Designing a minibinder for a halobacterial cupin

How does a small helical protein grip a surface made mostly of loops, where acidic side chains lie among aromatic rings and prolines? Carboxylates are costly to strip of water unless they find a polar partner, while the rings beside them favor being covered. This is the problem posed by a site on a cupin domain-containing protein from Halobacteria.

Target sequence: MERVSFDDAETYEPEEGWRRVALAGDDDVSLEYFEKPPGHSSPMHDHENGQVCLVLDGELTVHTESEARPEEAPRSERRSREQSERLERYDSVWLDPWEAHRVENESEESATGLDIFVPGRPFDFWTDRE

Starting minibinder, 83 residues: GVELDPSLSPAEKADVLRKAAVRLLLQGKYEEAREVMERGLSILIAALKVEYSEEEKYKIRGFKQLASMVLGPEARDEIKAIR

Structure prediction before any mutation:
Amino acid sequence: MERVSFDDAETYEPEEGWRRVALAGDDDVSLEYFEKPPGHSSPMHDHENGQVCLVLDGELTVHTESEARPEEAPRSERRSREQSERLERYDSVWLDPWEAHRVENESEESATGLDIFVPGRPFDFWTDRE
Amino acid sequence: GVELDPSLSPAEKADVLRKAAVRLLLQGKYEEAREVMERGLSILIAALKVEYSEEEKYKIRGFKQLASMVLGPEARDEIKAIR
Repeated sequence: MERVSFDDAETYEPEEGWRRVALAGDDDVSLEYFEKPPGHSSPMHDHENGQVCLVLDGELTVHTESEARPEEAPRSERRSREQSERLERYDSVWLDPWEAHRVENESEESATGLDIFVPGRPFDFWTDRE
Repeated sequence: GVELDPSLSPAEKADVLRKAAVRLLLQGKYEEAREVMERGLSILIAALKVEYSEEEKYKIRGFKQLASMVLGPEARDEIKAIR
């Protein structure tokens, strides 16, 4: 058993105002708290981890991207299809492994929430610490 | 570019490049960060048969996480090939 105190936990700020806090976890599952400033959007990305995003305060929009169905587009003109879901306080979403996504705070207030990764991820991948 | 100590393992080299990419991202130098991450990916792909310590495996997982974000879905198959 390893307890993590929020006040003593490692933090990092990938972009100004976007703060992340490493909470409890291991190789099987990891938990991060985040603050996302008004108007901020993460880049569109994917990873092997499945992910839950849960809103604690404020609201977020989660955007996902999938390949256009072959029947709807010629082979030479394939494009991605974007889908979006708005999350309010206590709403959550599951993102499949390798599902491309970005998370946006379209509101005028900061949003806070939790990200849970399965399998867990190293917290310090965003740091340049010695 | 980023100079690498030749004595470092592939995992250690990837970790140095990941840290350099973080610094470039913080400066808004996204294309340079992409190039640095592509270099690290090539190093790890060239070293698929290497057996790593637990500390080195941790560095590789951290590298893969940043590479997934910086290089995007186009790098997915190469990233999946790294254990």

The binder meets the target through helices 1, 3 and 4. Each candidate is made from the running best, initially the starting design, and compared with it. All structures and changes in binding here come from computation, not measurement.

Binder R18, on helix 1, hydrogen-bonds to the target backbone at D124, F125 and T127. Both it and L66, on helix 3, rest against target F125. What follows from R18→L with L66→Q?

Prediction: The pair is expected to be damaging, and the starting design stays. No reliable bound arrangement emerges. Leucine cannot make arginine's side-chain hydrogen bonds, and glutamine puts a polar group beside a ring, so either edit could be responsible.

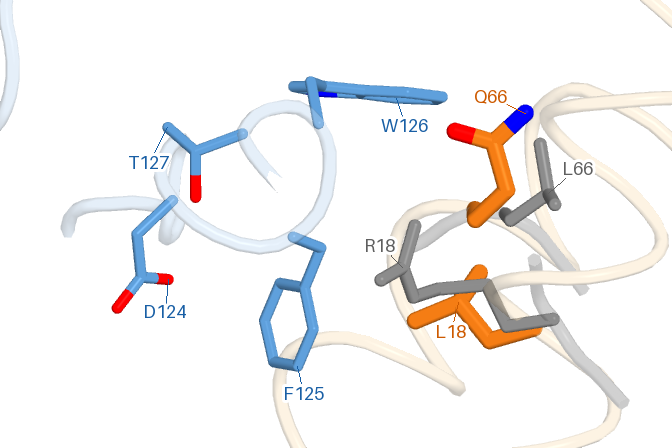
R18→L and L66→Q near target D124, F125, W126 and T127, with old side chains in gray, new ones in orange and target residues in blue. Throughout, dashed lines are the polar contacts of just the one model drawn; some don't hold up in repeat predictions, and the text doesn't count them.

On helix 4, binder R76 forms a salt bridge with target D46, lies against W98 and hydrogen-bonds to its backbone. What does the charge reversal R76→E do?

Prediction: The edit is predicted to be tolerated, with no real change, and is not kept. The candidate cannot be placed on the target with confidence, so contacts do not explain this tolerance, and it deserves caution.

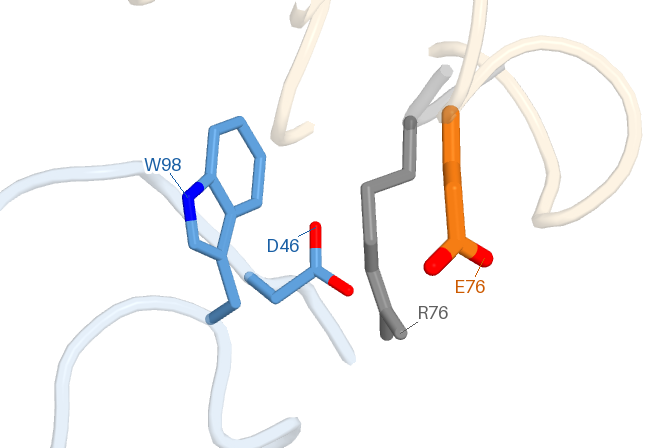
R76→E, overlaid on the earlier design's pose, beside target D46 and W98.

Binder R18 bonds to the backbone of the target's D124–T127 stretch, and its neighbor K19 touches target D128. How does a candidate with R18→T and K19→H fare?

Prediction: These edits are computed to be harmful and are dropped. How the candidate sits is uncertain. Threonine is probably too short to reach the loop, and histidine is usually neutral, so the binder loses positive charge near an acidic segment. The two effects cannot be separated.

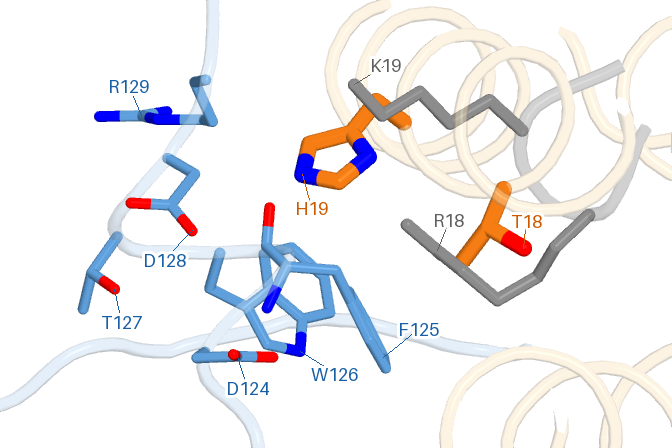
R18→T and K19→H beside target residues D124 through R129.

Binder S68, on helix 3, sits against target H47, while binder R76 engages D46 and W98. What comes of S68→D together with R76→A?

Prediction: The combination is damaging to modelled binding, and the running best stands. There is no dependable structure to inspect. Aspartate may be repelled by target D46 and E48, and alanine gives up the salt bridge and most of the side chain, but neither edit is isolated.

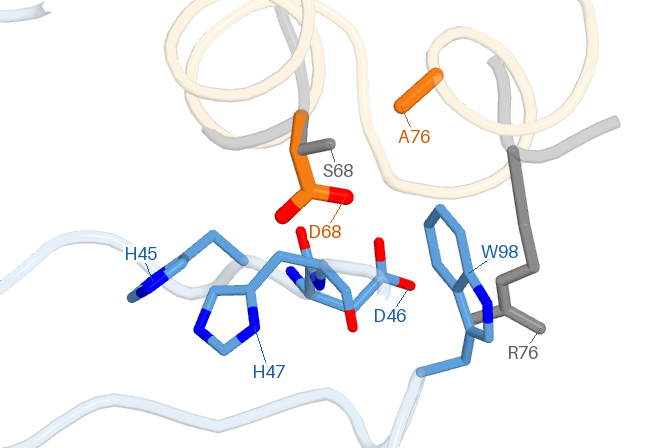
S68→D and R76→A, overlaid on the earlier pose, with target H45, D46, H47 and W98.

Binder Q65, on helix 3, hydrogen-bonds to target N49 and contacts R121 and F125. What is the effect of Q65→D?

Prediction: The edit is expected to be harmless but brings no gain, so it is left behind. Aspartate keeps the R121 and F125 contacts without the N49 bond. The binder shifts: its L25, Y30 and M69 reach target W126, E16 and P14, respectively, while M69 leaves H45 and the salt bridges from binder R61 to D27 and binder K64 to E48 break. Gains and losses may cancel.

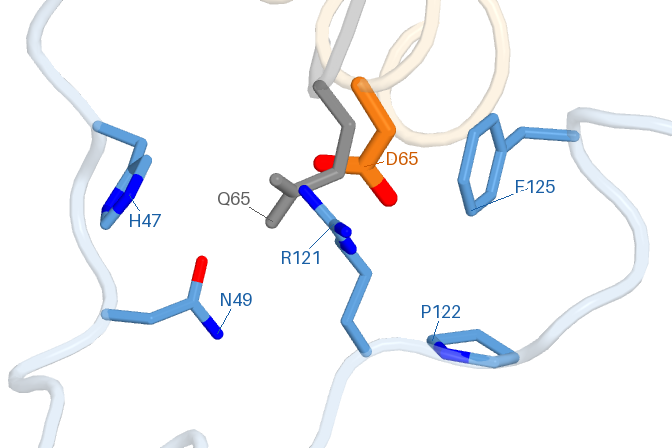
Q65→D among target H47, N49, R121, P122 and F125.

Suppose the same binder glutamine, lying against target N49, R121 and F125, takes a nonpolar replacement. How does Q65→V compare?

Prediction: Valine is predicted to be harmful and is not adopted. With no settled pose, the reason is tentative: a side chain that branches close to the backbone and cannot hydrogen-bond may fit this partly polar spot less well than glutamine or aspartate.

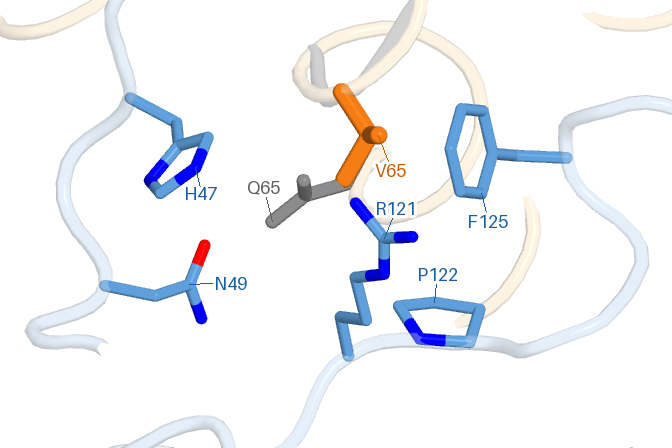
Q65→V, overlaid on the earlier pose, near target N49, R121 and F125.

Binder R76 touches both a carboxylate and a ring, target D46 and W98. What happens with R76→W?

Prediction: This edit is modelled as damaging, so arginine stays. The bound geometry is unresolved. Loss of the salt bridge alone is a poor explanation, since glutamate is tolerated here; the position may prefer a flexible, polar side chain to a bulky ring.

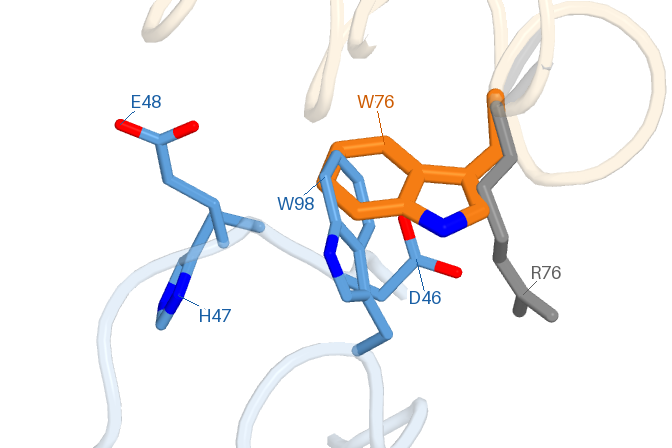
R76→W, overlaid on the earlier pose, with target D46, H47, E48 and W98.

On helix 3, binder Y58 leans on target P122 and hydrogen-bonds to D124, and binder M69 contacts P43, H45 and W126. What do Y58→R and M69→W do together?

Prediction: The pair is tolerated, leaving computed binding about level, and is not carried forward. R58 finds no lasting partner, whereas W69 settles against target P14, W18 and P43. Binder L25 gains target W126 and binder P73 gains M44 and H45, but binder R61 leaves P122. The new packing may offset what the tyrosine supplied.

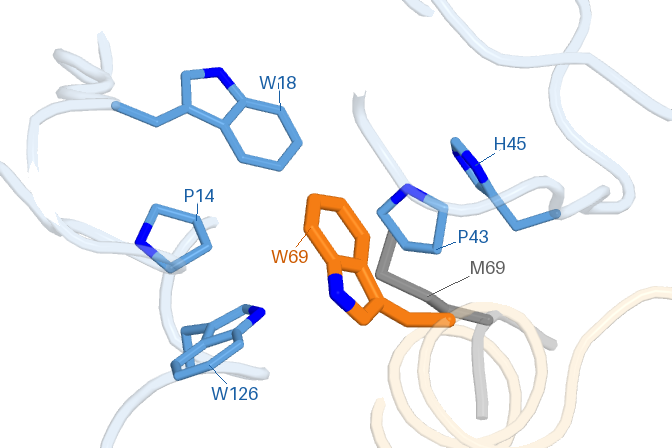
M69→W with target P14, W18, P43, H45 and W126.

Binder S68 rests on target H47, between the acidic D46 and E48. Where does S68→K lead?

Prediction: Lysine is expected to be harmful, and the starting design remains the running best. No trustworthy pose is found. Although the charge suits the neighborhood, there may be too little room for a long side chain against H47.

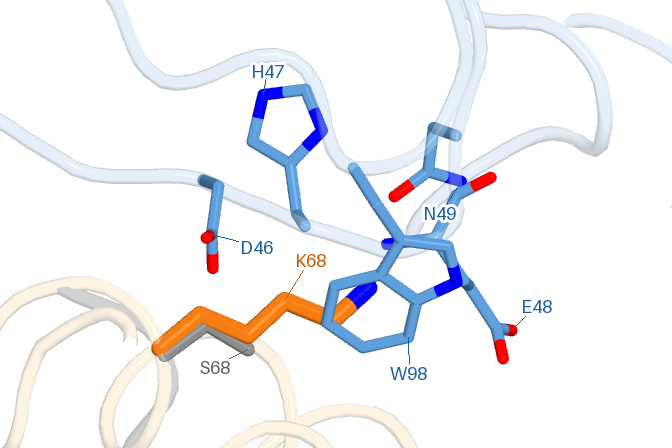
S68→K, overlaid on the earlier pose, near target D46, H47, E48, N49 and W98.

Binder G62, on helix 3, only grazes target P122 and F125. What results from G62→K?

Prediction: The edit is predicted to be highly advantageous, and this candidate becomes the running best. Lysine lies along target P122, D124 and F125 and forms a salt bridge with D124. Binder L25 also gains W126, though binder R18 loses its packing against F125 and M69 leaves H45. Lysine probably serves both sides of the site's chemistry, its carbon chain covering rings while its tip pairs with an acid. Replacing glycine may also steady the helix.

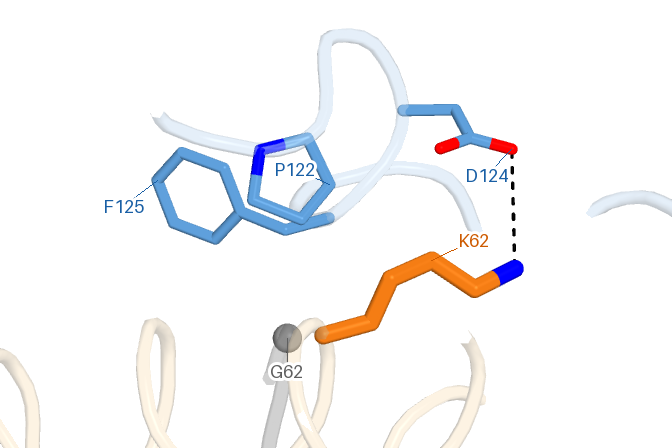
G62→K beside target P122, D124 and F125.

Binder R23, on helix 1, lies against target D128. How does the running best respond to R23→W?

Prediction: The edit is computed to be damaging and is discarded. Tryptophan makes no persistent target contact. Binder V22, L25 and M69 lose D128, W126 and F125, respectively, although M69 gains P43 and H45 and binder S68 bonds to the D46 backbone. Arginine plausibly helps hold helix 1 against the target's acidic tail.

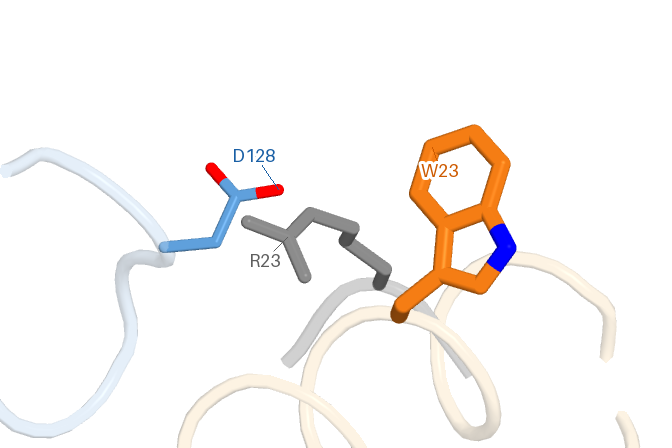
R23→W next to target D128.

In the running best, binder R18 hydrogen-bonds to the backbone of target F125 and T127. What does R18→Y bring?

Prediction: Tyrosine is predicted to be very harmful, so R18 is retained. The candidate has no convincing placement. A rigid phenol probably cannot reproduce arginine's spread of hydrogen-bond donors, a reading consistent with the earlier pairs containing leucine or threonine here.

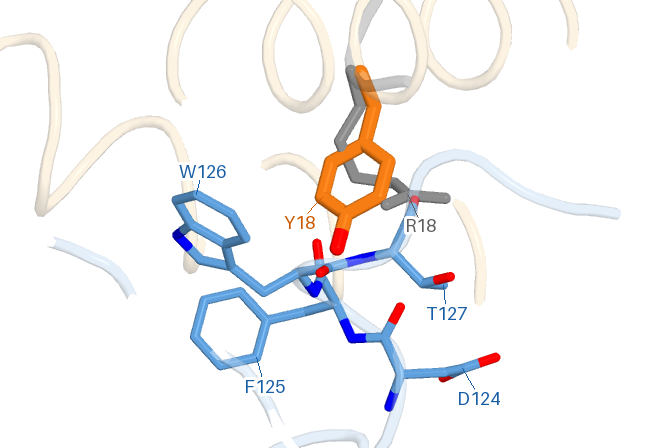
R18→Y, overlaid on the earlier pose, with target D124 through T127.

Binder K19, on helix 1, now touches target D128 and forms a salt bridge with E130. What is the effect of K19→R?

Prediction: This edit is expected to be helpful and joins the running best. Arginine keeps both interactions and adds packing against target R129 and E130. Since the charge is unchanged, the gain likely comes from its longer reach and broader end group.

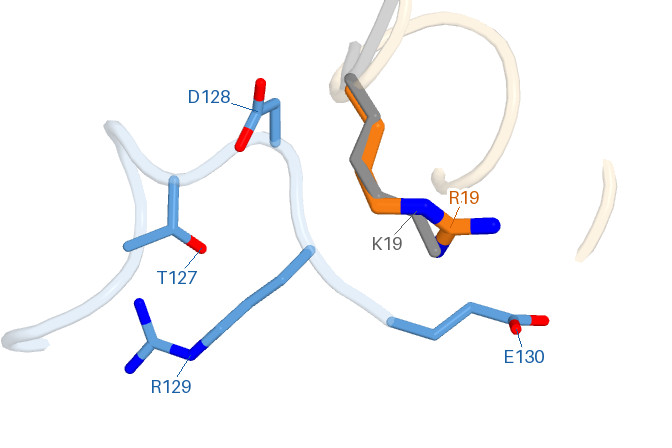
K19→R alongside target T127, D128, R129 and E130.

Binder M37, on helix 2, has no regular contact with the target. What comes of M37→A?

Prediction: The edit is modelled as severely damaging and is not kept. Alanine also stays clear of the target, yet binder L66 and M69 lose F125 and binder P73 loses D46, while R18 and R76 gain packing on those respective target residues. Direct contacts do not explain the outcome; methionine may support the binder's core and so position its helices.

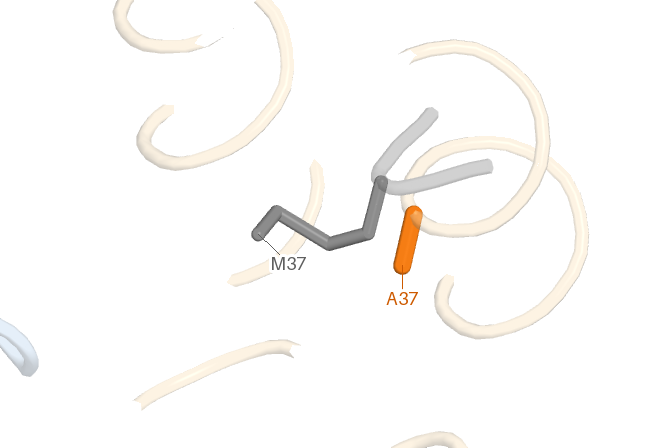
M37→A, with no target residue near enough to draw.

Binder L26, on helix 1, just brushes target W126 and D128, while binder Q65 bonds to N49 and contacts R121 and F125. How do L26→E and Q65→S fare together?

Prediction: The pair is predicted to be advantageous, and both edits enter the running best. Serine keeps the R121 and F125 contacts without the N49 bond, and binder M69 gains target P14. E26 sits near the like-charged target D128, which would ordinarily be unfavorable. The contacts give no clear explanation, and neither edit can take the credit alone.

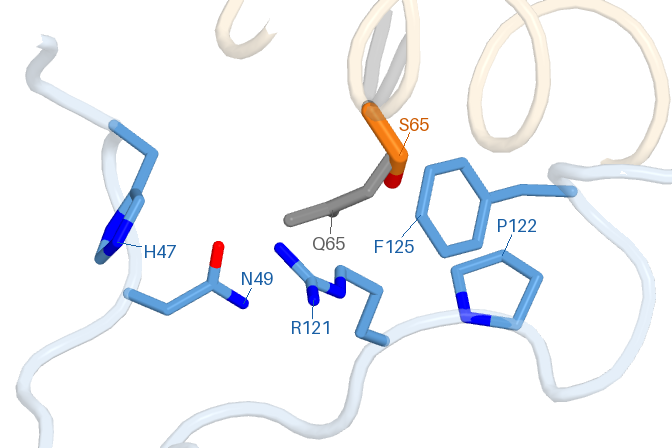
Q65→S among target H47, N49, R121, P122 and F125.

Binder R76 still lies against target D46 and W98, with a salt bridge to D46. What follows from R76→I?

Prediction: Isoleucine is computed to be very harmful, and the running best holds. It touches W98 but not D46. Binder S68, M69 and P73 gain contacts with target D46, H45 and A100, but binder L25 loses W126 and R61 loses both D27 and P122. As with tryptophan, a hydrophobic replacement may suit this partly polar position poorly.

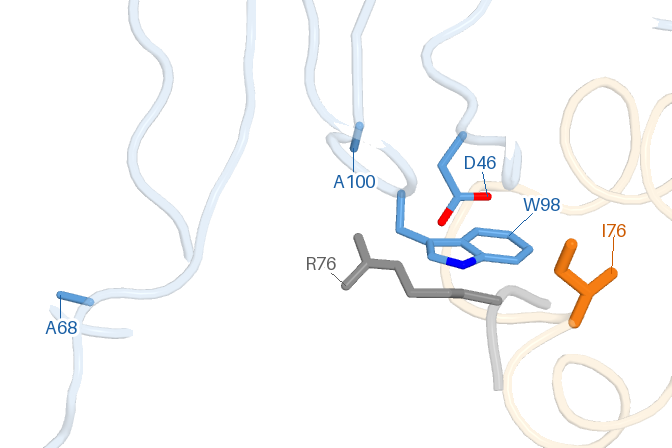
R76→I with target D46, A68, W98 and A100.

Binder Y30, on helix 2, makes only glancing contact with target P14. What happens with Y30→T?

Prediction: The edit is helpful to expected binding, giving a new running best. Threonine has no stable target contact, so the interface offers no evident reason. Removing a large, little-used ring might benefit the binder's own structure.

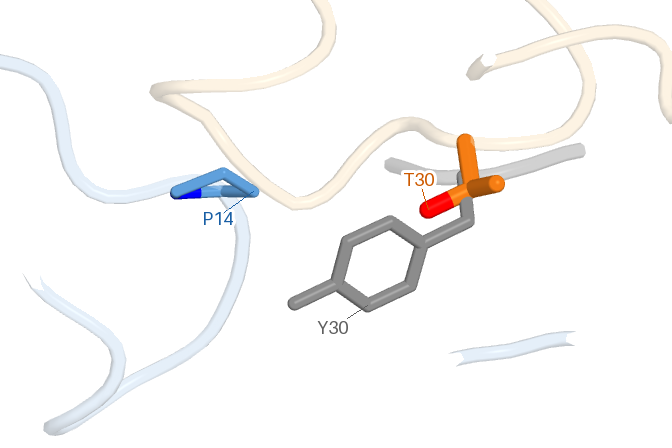
Y30→T near target P14.

Binder V22, on helix 1, nestles against target W126, T127 and D128. What does V22→A do?

Prediction: The edit is predicted to be damaging, and valine stays. Alanine reaches only D128, probably because it is too small to fill the space beside W126 and T127.

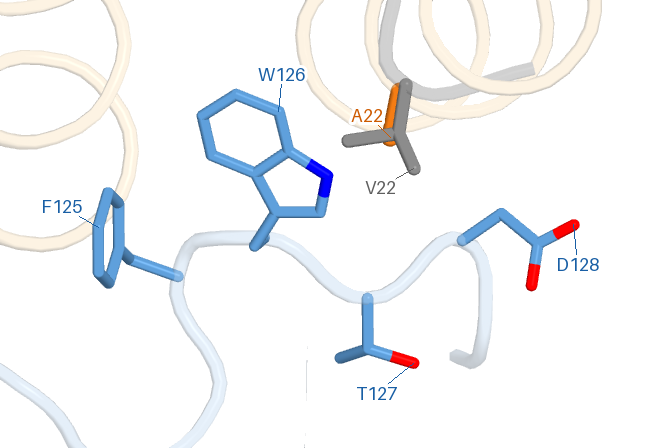
V22→A beside target F125, W126, T127 and D128.

At that same binder valine, against target W126, T127 and D128, what is the result of V22→K?

Prediction: Lysine is expected to be severely harmful and is not adopted. It touches W126 and D128 but loses T127 and forms no salt bridge. A long, charged side chain likely pays a price in this snug spot without finding a partner.

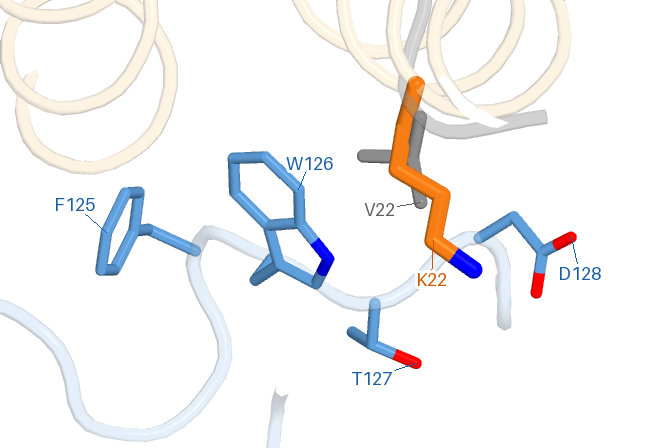
V22→K beside target F125, W126, T127 and D128.

The best design overall carries K19→R, L26→E, Y30→T, G62→K and Q65→S. It is predicted to bind far better than the starting design, and its interface is modelled with confidence.

Final sequence: GVELDPSLSPAEKADVLRRAAVRLLEQGKTEEAREVMERGLSILIAALKVEYSEEEKYKIRKFKSLASMVLGPEARDEIKAIR

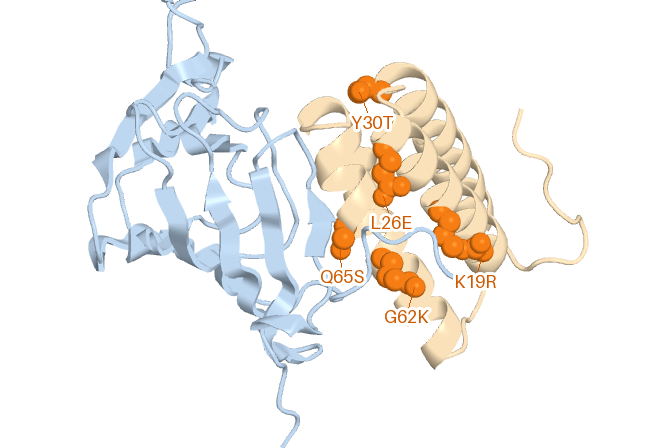
The final complex, with the target in pale blue, the binder in pale orange and side chains that differ from the start as orange spheres.

The predictions favor a binder that covers the target's rings while bringing positive groups to its acids and exposed backbone. On helix 1, that means R18 for the backbone of target F125 and T127, arginines at 19 and 23 along the acidic tail, and a compact nonpolar valine at 22, which joins L25 against target W126.

On helix 3, the clearest predicted gain is lysine at 62, spanning target P122, D124 and F125. Binder R61 and K64 pair with target D27 and E48, and binder L66 and M69 cover F125 and W126, though none of these four is edited alone. Polar side chains are favored at 65, and the small serine at 68. On helix 4, R76 links target D46 and W98, with binder I79 and K80 also against that ring; glutamate is the only replacement tolerated at 76, and its pose is uncertain.

The predictions disfavor aromatic replacements for the binder's arginines at 18, 23 and 76, branched hydrophobic residues at 65 or 76, and trimming V22 or M37 to alanine, even though M37 lies outside the interface. They also disfavor adding positive charge simply because the target is acidic, as lysine at 22 or 68 shows. A new charge appears to pay where the side chain has room to pack and its tip can reach a partner.